# Editing a minibinder against an outer membrane beta-barrel protein

The target was an outer membrane beta-barrel protein from Thaumasiovibrio subtropicus, and the sequence used may represent only one domain of it.

Target sequence: MKNVNKALGIISITTLLMSPSVFANDWFIGAGVGYQSDTIKGHNYKKDSEDMSYQLRGGVIIDNQHRFTGNWSYTDNKFDGTKLEQHLFYGSYDYLYSVGQHSYLFGGVSMGVSDNKVFGKASTDFLWGAQVGAGIRINDNISTEIGYQYFDQDYSRGGYKIDDTHQIMASINYHF

The site combined a helical stretch near the target's N-terminus with a largely nonpolar surface on its strands, bordered by acidic residues. Against it lay a 63-residue minibinder, two helices joined by a loop.

Starting binder: QQSQQQRQRRRALLQVASTLVSFLLSMLLYVAEKNDDDVSEKMQAGIEFLIELAEELEKELQQ

Backbone model:
């Protein structure tokens, strides 16, 4: 109760404090394709699930060092003849470290929610993670990245648990 | 005399961070309400962390 009321006040104040100076920075949208591995546990059961994953992203880079990104990732997983449909919605902060004139490394953290559909039953659960990777700024408008993402999905349903989620993603971003 | 450009970049950083935190907090609170009283310990910790972070960011923005 107390946290909910306090949070609502914070959200309202923050929205009113946005200023145009944010729009003078490096904005981007991007897409990626990759590979996701989930460890799924149940009663006397443990199996890794590995499937293609897709990502859409948008965000801003400030001072060529601080990246704030909104992300949507989709994985259509086939697990033991059963469809596992997963959507990840998360925000990320990354620090970008320049290596030469056109290359960079990045590392950061993510937080959000996972929306899982297992055996036709949907659930929405807490998600947090961390990422590292490298990228190349090809020119003023285009960058490409390869990244590794770890997620902790807080999922436990129907005797099954998603223990660890690992994702390798190749992405391309367009900068305005 | 402090660089106006540095001050403007600091303010932009704080504003974007605060906006992201607010959106994440809104999303988590929505999910928590849909889950009623069955909110996990990890989710509660995440919400509390975001509240504390939002307060610090707003404090920095008022300076």
């Amino acid at each position: 109760m107390k946290n909910v009321n306090k949070a609502l006040g914070i959200i309202s104040i923050t929205t009113l404090l946005m200023s145009p100076s944010v729009f003078a920075n490096d904005w981007f949208i991007g897409a990626g394709v990759g590979y996701q591995s989930d460890t799924i546990k149940g009663h006397n059961y443990k199996k890794d699930s590995e499937d293609m994953s897709y990502q859409l992203r948008g965000g801003v880079i400030i001072d060529n060092q601080h990246r704030f990104t909104g992300n949507w990732s989709y994985t259509d997983n086939k697990f033991d003849g059963t469809k596992l449909e997963q959507h990840l919605f998360y925000g990320s902060y990354d620090y970008l470290y320049s290596v030469g004139q056109h290359s960079y490394l990045f590392g950061g953290v993510s937080m959000g929610v996972s929306d899982n559909k297992v055996f036709g039953k949907a659930s929405t659960d807490f998600l947090w993670g961390a990422q590292v990777g490298a990228g190349i700024r090809i020119n003023d408008n285009i960058s490409t990245e390869i990244g590794y993402q770890y997620f902790d999905q807080d999922y436990s349903r129907g005797g099954y648990k998603i223990d660890d989620t690992h994702q390798i993603m190749a992405s391309i971003n367009y900068h305005f | 005399q402090q660089s106006q450009q540095q001050r403007q970049r600091r303010r932009a950083l704080l504003q974007v961070a605060s906006t992201l935190v607010s959106f994440l907090l809104s999303m988590l609170l929505y999910v928590a309400e849909k889950n009623d009283d069955d909110v996990s310990e990890k989710m509660q910790a995440g919400i509390e962390f975001l509240i504390e972070l939002a307060e610090e960011l707003e404090k920095e923005l008022q300076q």

No experiment stands behind the structures or binding outcomes described here; all are predictions. Each variant was made from the current lead, the best design up to that point, and compared with it. Every edit refers to a binder position.

## The first helix and the barrel strands

The first variant combined A17K and S26A. The binder's A17 had rested against target F68, while its S26 only grazed target I11. With these edits, the binder was predicted to bind much less strongly, and it had no reliable bound structure. A long, charged lysine may have fitted poorly where a methyl group met an aromatic ring, though the two edits were not tested apart.

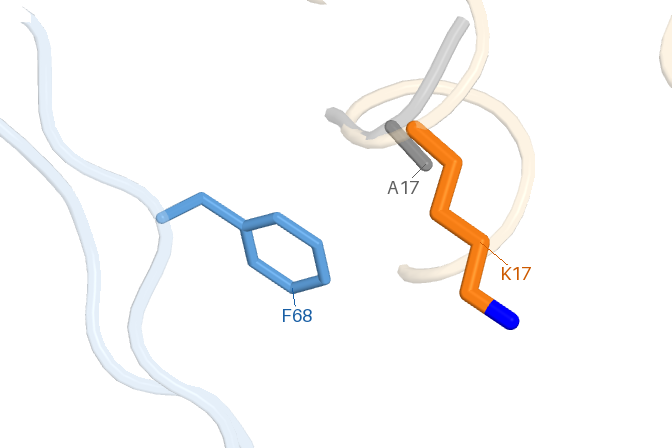
A17K is shown beside target F68, with the old side chain gray, the new one orange and target residues blue. Throughout, dashed lines are the polar contacts of just the one model drawn; a bond that most other predictions lack is treated as absent in the text.

Next came L24Q, replacing a leucine that lay against target M111. In the prediction, this variant engaged the target far less strongly than the current lead did. No dependable pose emerged. In these surroundings, the amide probably gave up a nonpolar contact without finding hydrogen bonds to repay the loss.

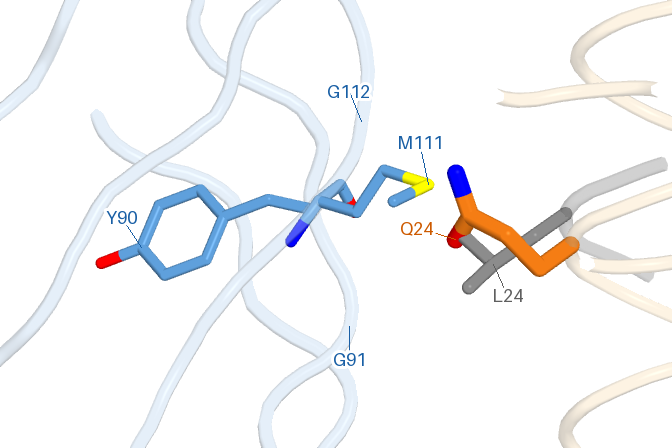
L24Q is shown with target Y90, G91, M111 and G112.

A12P and L25A altered binder residues that touched target V22 and A7, respectively. The binder with both was predicted to underperform the current lead by a wide margin, and its placement became uncertain. Either edit could have been responsible, since proline interrupts a helix's backbone hydrogen bonding and alanine lacks leucine's reach.

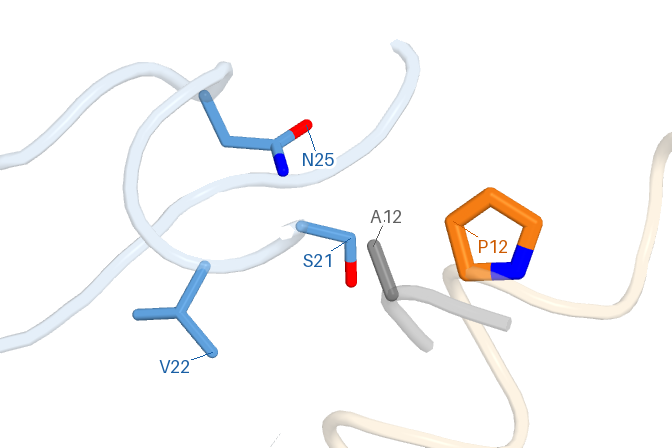
A12P is shown near target S21, V22 and N25.

L24N was paired with S26M, changing the leucine against target M111 and the serine at the edge of target I11. Together they decreased the binder's predicted affinity, leaving no trustworthy pose. Asparagine may have been unable to replace the leucine's packing, but the larger methionine's share in the result was unknown.

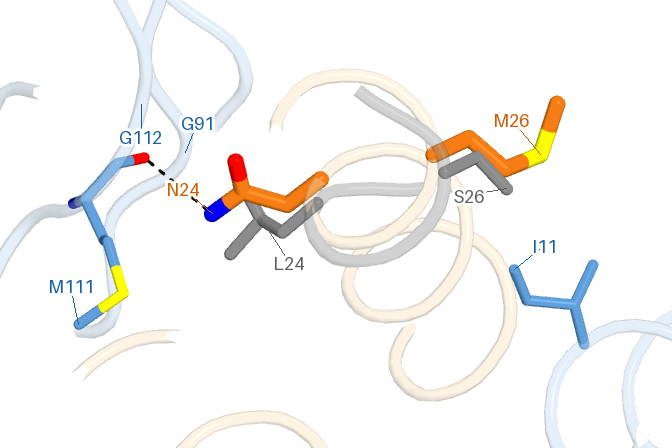
L24N and S26M are shown with target I11, G91, M111 and G112.

L28W enlarged a binder residue that sat against target F126. When modeled, it appeared to impair binding severely, and the complex could not be placed with confidence. Tryptophan is also hydrophobic, so the likelier difficulty was fitting its broad, rigid ring into a space that suited leucine.

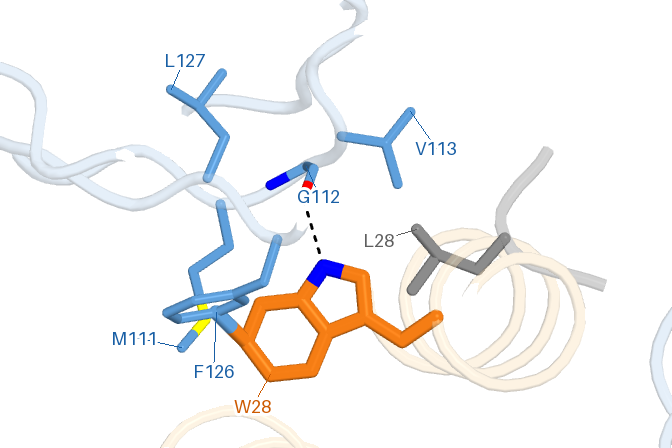
L28W is shown among target M111, G112, V113, F126 and L127.

L13Q and L28E changed the binder leucine nestled among target I62, H66 and F68 and the one against target F126. So edited, the binder was expected to bind much less strongly. It had no convincing pose, plausibly because polar or charged groups are costly to bury against such surfaces. The starting binder remained the current lead.

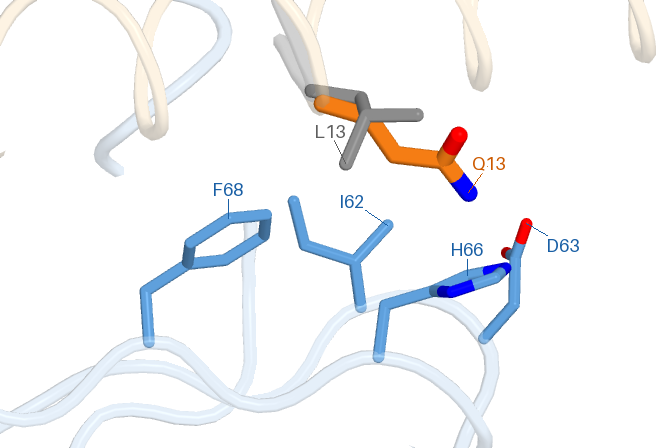
L13Q is shown with target I62, D63, H66 and F68.

## Both helices and the target's N-terminal region

L25T and E48L involved one position on each binder helix. L25 had contacted target A7, and E48 had barely reached target N3. The variant engaged the target less strongly than the current lead did in the prediction, with no well-defined pose. Threonine is shorter than leucine and less favorable in a helix, which may have mattered, although E48L could also have contributed.

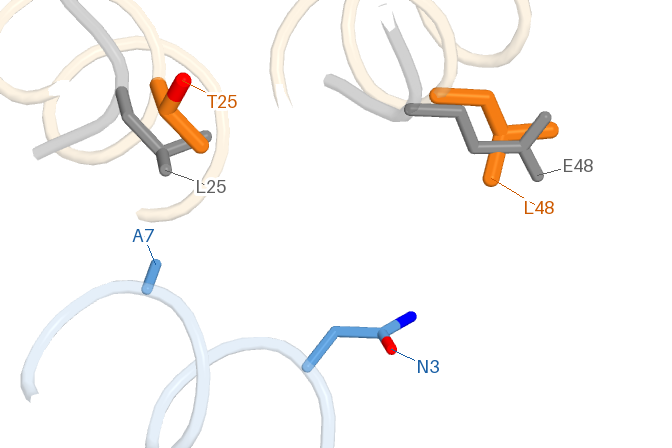
L25T and E48L are shown with target N3 and A7.

The next pair was L20H and E58Q. The binder's L20 had leaned on target F68, while its E58 only brushed target I13 and T14. The binder with these edits was predicted to outbind the current lead, and it took that role.

H20 kept the contact with target F68, added T69 and G91, and hydrogen-bonded to the backbone of S92. Q58 packed against target I13 and hydrogen-bonded to T14 and the backbone of I10. Elsewhere, binder L28 gained target G112, while binder V16 and L24 lost target V60 and M111, respectively. Both new side chains found polar partners while also packing, so either or both could have supplied the gain.

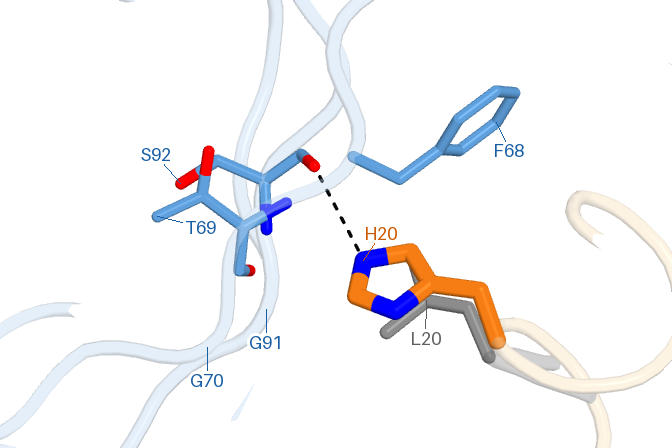
L20H is shown with target F68, T69, G70, G91 and S92.

L25R was combined with Q62P. Binder L25 lay against target A7, and binder Q62, near the chain's end, had no lasting target contact. These changes sharply decreased predicted affinity and left the pose unresolved. Arginine's charge seemed a poor match for a small nonpolar partner, though proline might also have disturbed the end of the second helix.

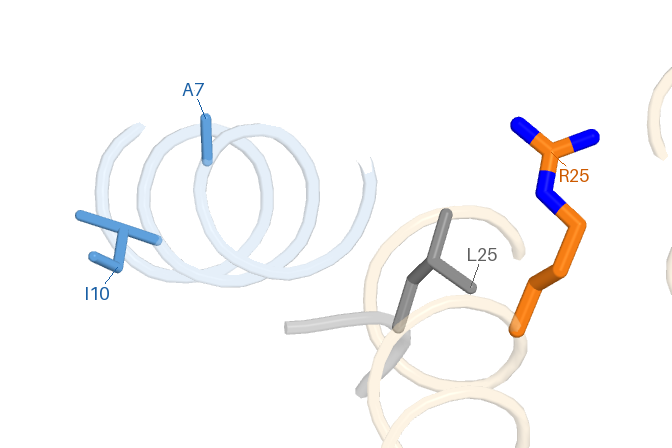
L25R is shown beside target A7 and I10.

V16T and L50Y changed a binder valine touching target I62 and F68 and a binder leucine touching target M111. In the model, the pair appeared to impair binding greatly, and no reliable complex was obtained. Each edit brought a hydroxyl to a nonpolar contact, and tyrosine added bulk as well, so either could have spoiled the fit.

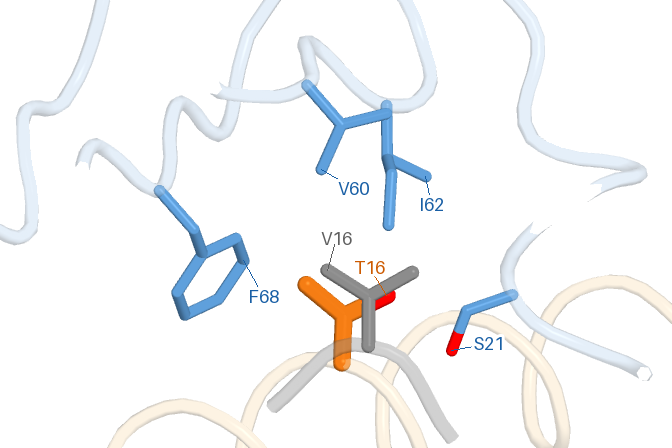
V16T is shown with target S21, V60, I62 and F68.

## The binder's loop and the flanks of the site

D37G removed a side chain from the binder's loop that had no consistent contact with the target. With this edit, the binder was predicted to bind about as strongly as before. G37 just grazed target M1, suggesting that little had been lost or gained. The edit was not carried forward.

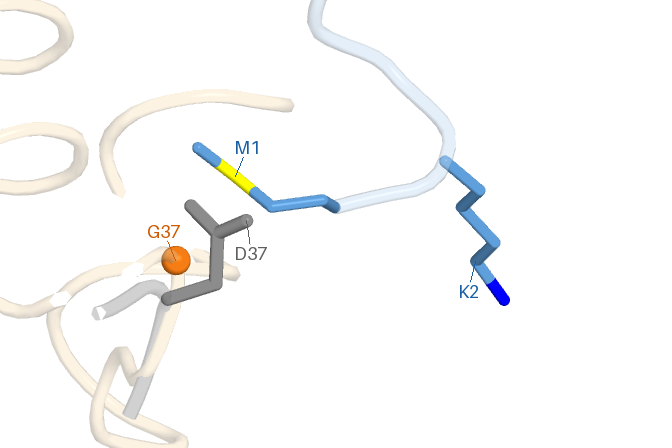
D37G is shown near target M1 and K2.

S18G and K34R changed binder residues that lightly touched target T14 and T124, respectively. This variant was computed to engage the target about as strongly as the current lead did. Neither new residue held a steady contact, although binder V16 regained target V60. The original contacts had probably contributed little, and neither edit was kept.

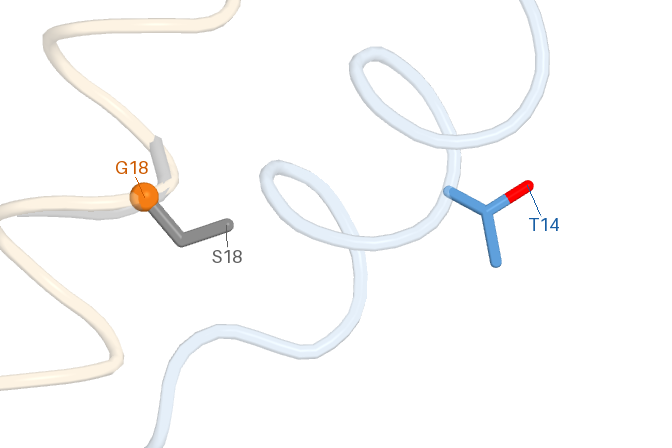
S18G is shown beside target T14.

V16Y and M43I replaced the binder valine against target I62 and F68 and the binder methionine against target F126. The binder with this pair fell far short of the current lead in predicted binding and lacked a credible pose. Tyrosine may have crowded the valine's space, or isoleucine, branched close to the backbone, may have failed to reproduce methionine's packing.

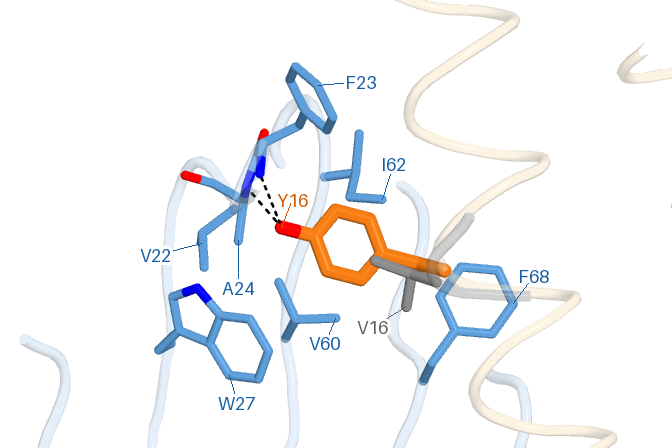
V16Y is shown among target V22, F23, A24, W27, V60, I62 and F68.

A12V enlarged a binder alanine that, in the current lead, no longer made steady contact with the target. The change increased predicted affinity and was carried forward. V12 made light contact with target S21, V22, N25 and I62. As this was the only edit, the gain belonged to the valine, which probably filled a small gap while, unlike proline, preserving the helix's backbone hydrogen bonds.

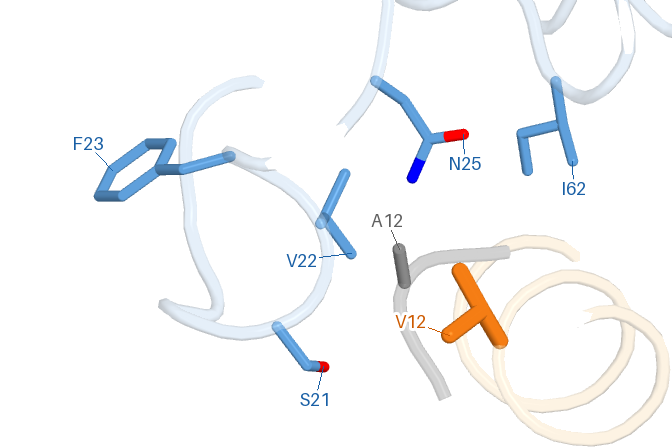
A12V is shown with target S21, V22, F23, N25 and I62.

## The strand surface from target G91 to D154

S40P and K42E were made together. Binder S40 had hydrogen-bonded to target D154, while binder K42 had packed against target F126 and D154 and formed a salt bridge with D152. The modeled pair appeared to impair binding substantially.

P40 still touched target D154 but had no hydroxyl to offer it. E42 stayed against target F126 but put a negative charge close to D152. Binder L28 also lost target M111, and binder N35 lost a hydrogen bond to the backbone of target T124. Added packing along the target's N-terminal region did not compensate. Replacing attraction with repulsion was a likely cause, though it could not be separated from the proline's effect.

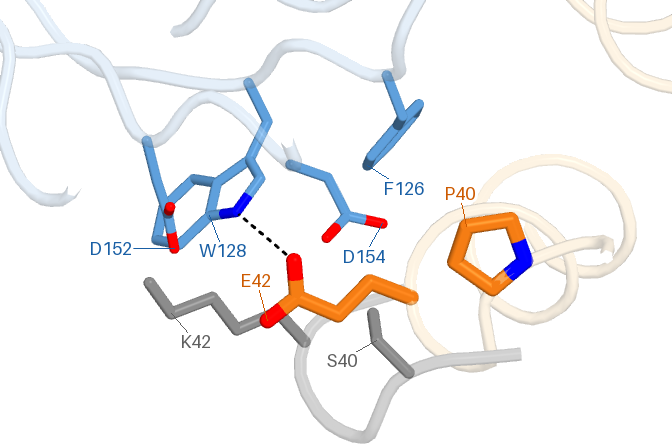
K42E and S40P are shown with target F126, W128, D152 and D154.

L24F changed a binder leucine that by now rested on target G91. Edited this way, the binder was expected to bind far less strongly, and its position on the target was uncertain. Glycine leaves the strand's backbone exposed, and a rigid phenyl ring may have been too bulky to lie there while offering no conventional hydrogen bond.

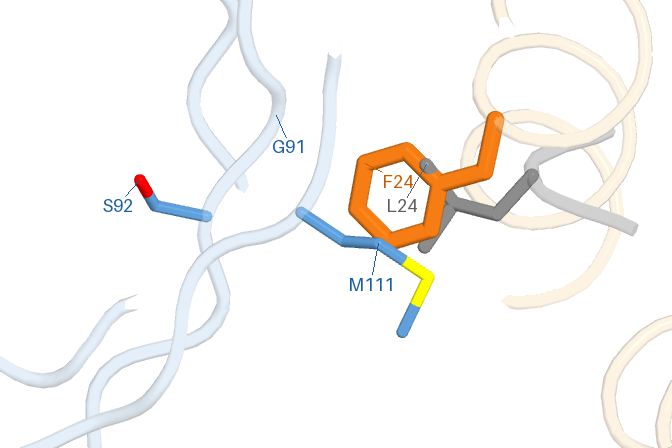
L24F is shown with target G91, S92 and M111.

V21T and M43F changed a binder valine with no regular target contact and the binder methionine against target F126. In the prediction, this variant engaged the target more strongly than the current lead did, and both edits were retained.

T21 remained out of steady contact, while F43 packed against target F126. Binder S22, D37 and F49 gained contacts with target T14, M1 and M111, respectively, and binder L28 lost M111. Aromatic packing between the phenylalanines was a plausible source of the gain, but an indirect effect of V21T could not be excluded.

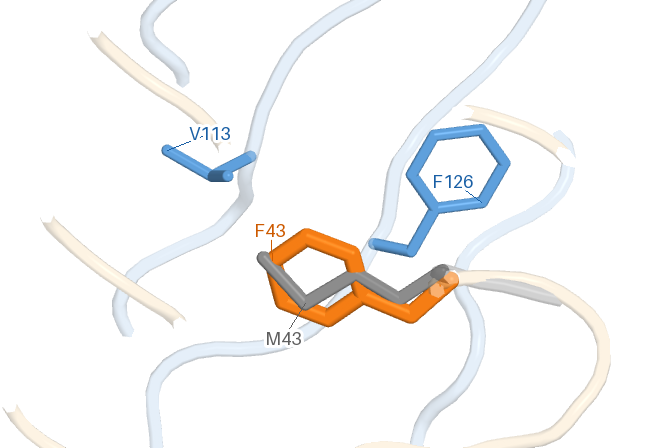
M43F is shown with target V113 and F126, with the old binder laid onto the new pose.

L24Q was then tried alongside N35K. Binder L24 lay on target G91, and binder N35, in the loop, barely reached target T124. The binder with these edits was predicted to outbind the current lead and replaced it.

Q24 packed on target G91 and hydrogen-bonded to the backbones of G91 and M111. K35 hydrogen-bonded to the backbone of target T124 and formed a salt bridge with D125. Binder M27 traded target G112 for V113, binder L28 regained M111, and binder D37 lost M1.

Alone in the starting binder, L24Q had been strongly unfavorable. Here it had H20 one helical turn away, and the leucine it replaced had already left target M111. These changed surroundings may have let the amide reach backbone partners, or K35 may have supplied much of the gain.

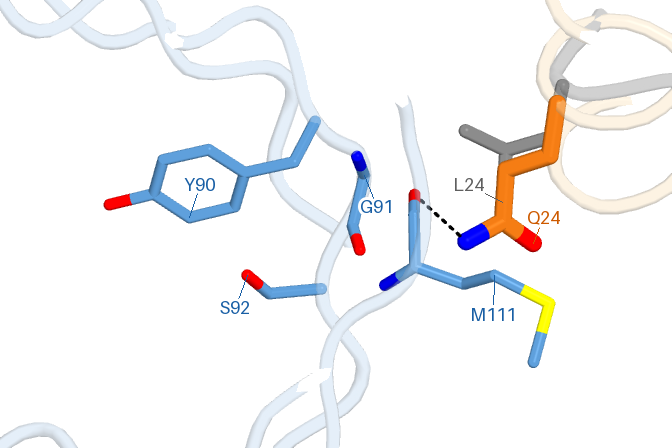
L24Q is shown with target Y90, G91, S92 and M111.

## What the target wanted from a binder

The best design carried A12V, L20H, V21T, L24Q, N35K, M43F and E58Q. It was predicted to bind far more strongly than the starting binder, with a confidently modeled interface.

Final binder: QQSQQQRQRRRVLLQVASTHTSFQLSMLLYVAEKKDDDVSEKFQAGIEFLIELAEELQKELQQ

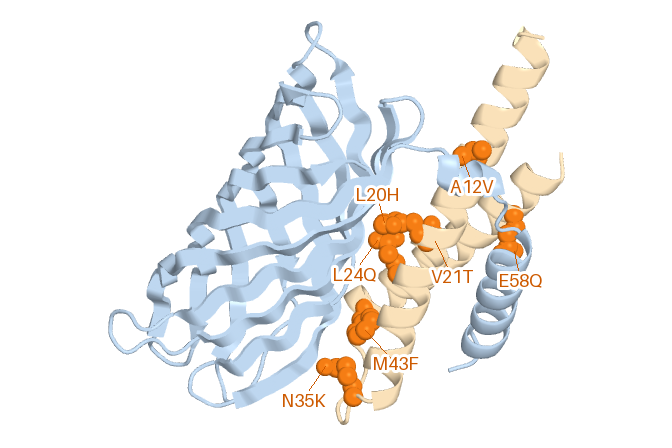
The final complex is shown with the target pale blue, the binder pale orange and the side chains that differ from the start as orange spheres.

The predictions favored nonpolar side chains of fitting size through much of the interface. Binder V12, L13, V16 and A17 covered the target patch formed by V22, I62 and F68. Binder L25 met target A7, while binder L28, F43 and L50 covered the surface around target M111 and F126.

Polar side chains were favored where they had specific partners. Binder H20 and, in the later design, Q24 reached the target's strand backbone around G91, S92 and M111, and binder Q58 bonded to target I10 and T14. At the acidic border, the favored arrangement placed binder K35 by target D125, K42 by D152 and a hydrogen-bond donor, S40, by D154. Binder positions 18, 34 and 37 tolerated the edits tried.

The clearest things to avoid, according to the predictions, were phenylalanine at binder position 24 and tryptophan at 28. Paired edits also argued, less directly, against proline at 12, polar or charged groups in the nonpolar contacts at 13, 16, 17, 25 and 28, and a negative charge facing target D152.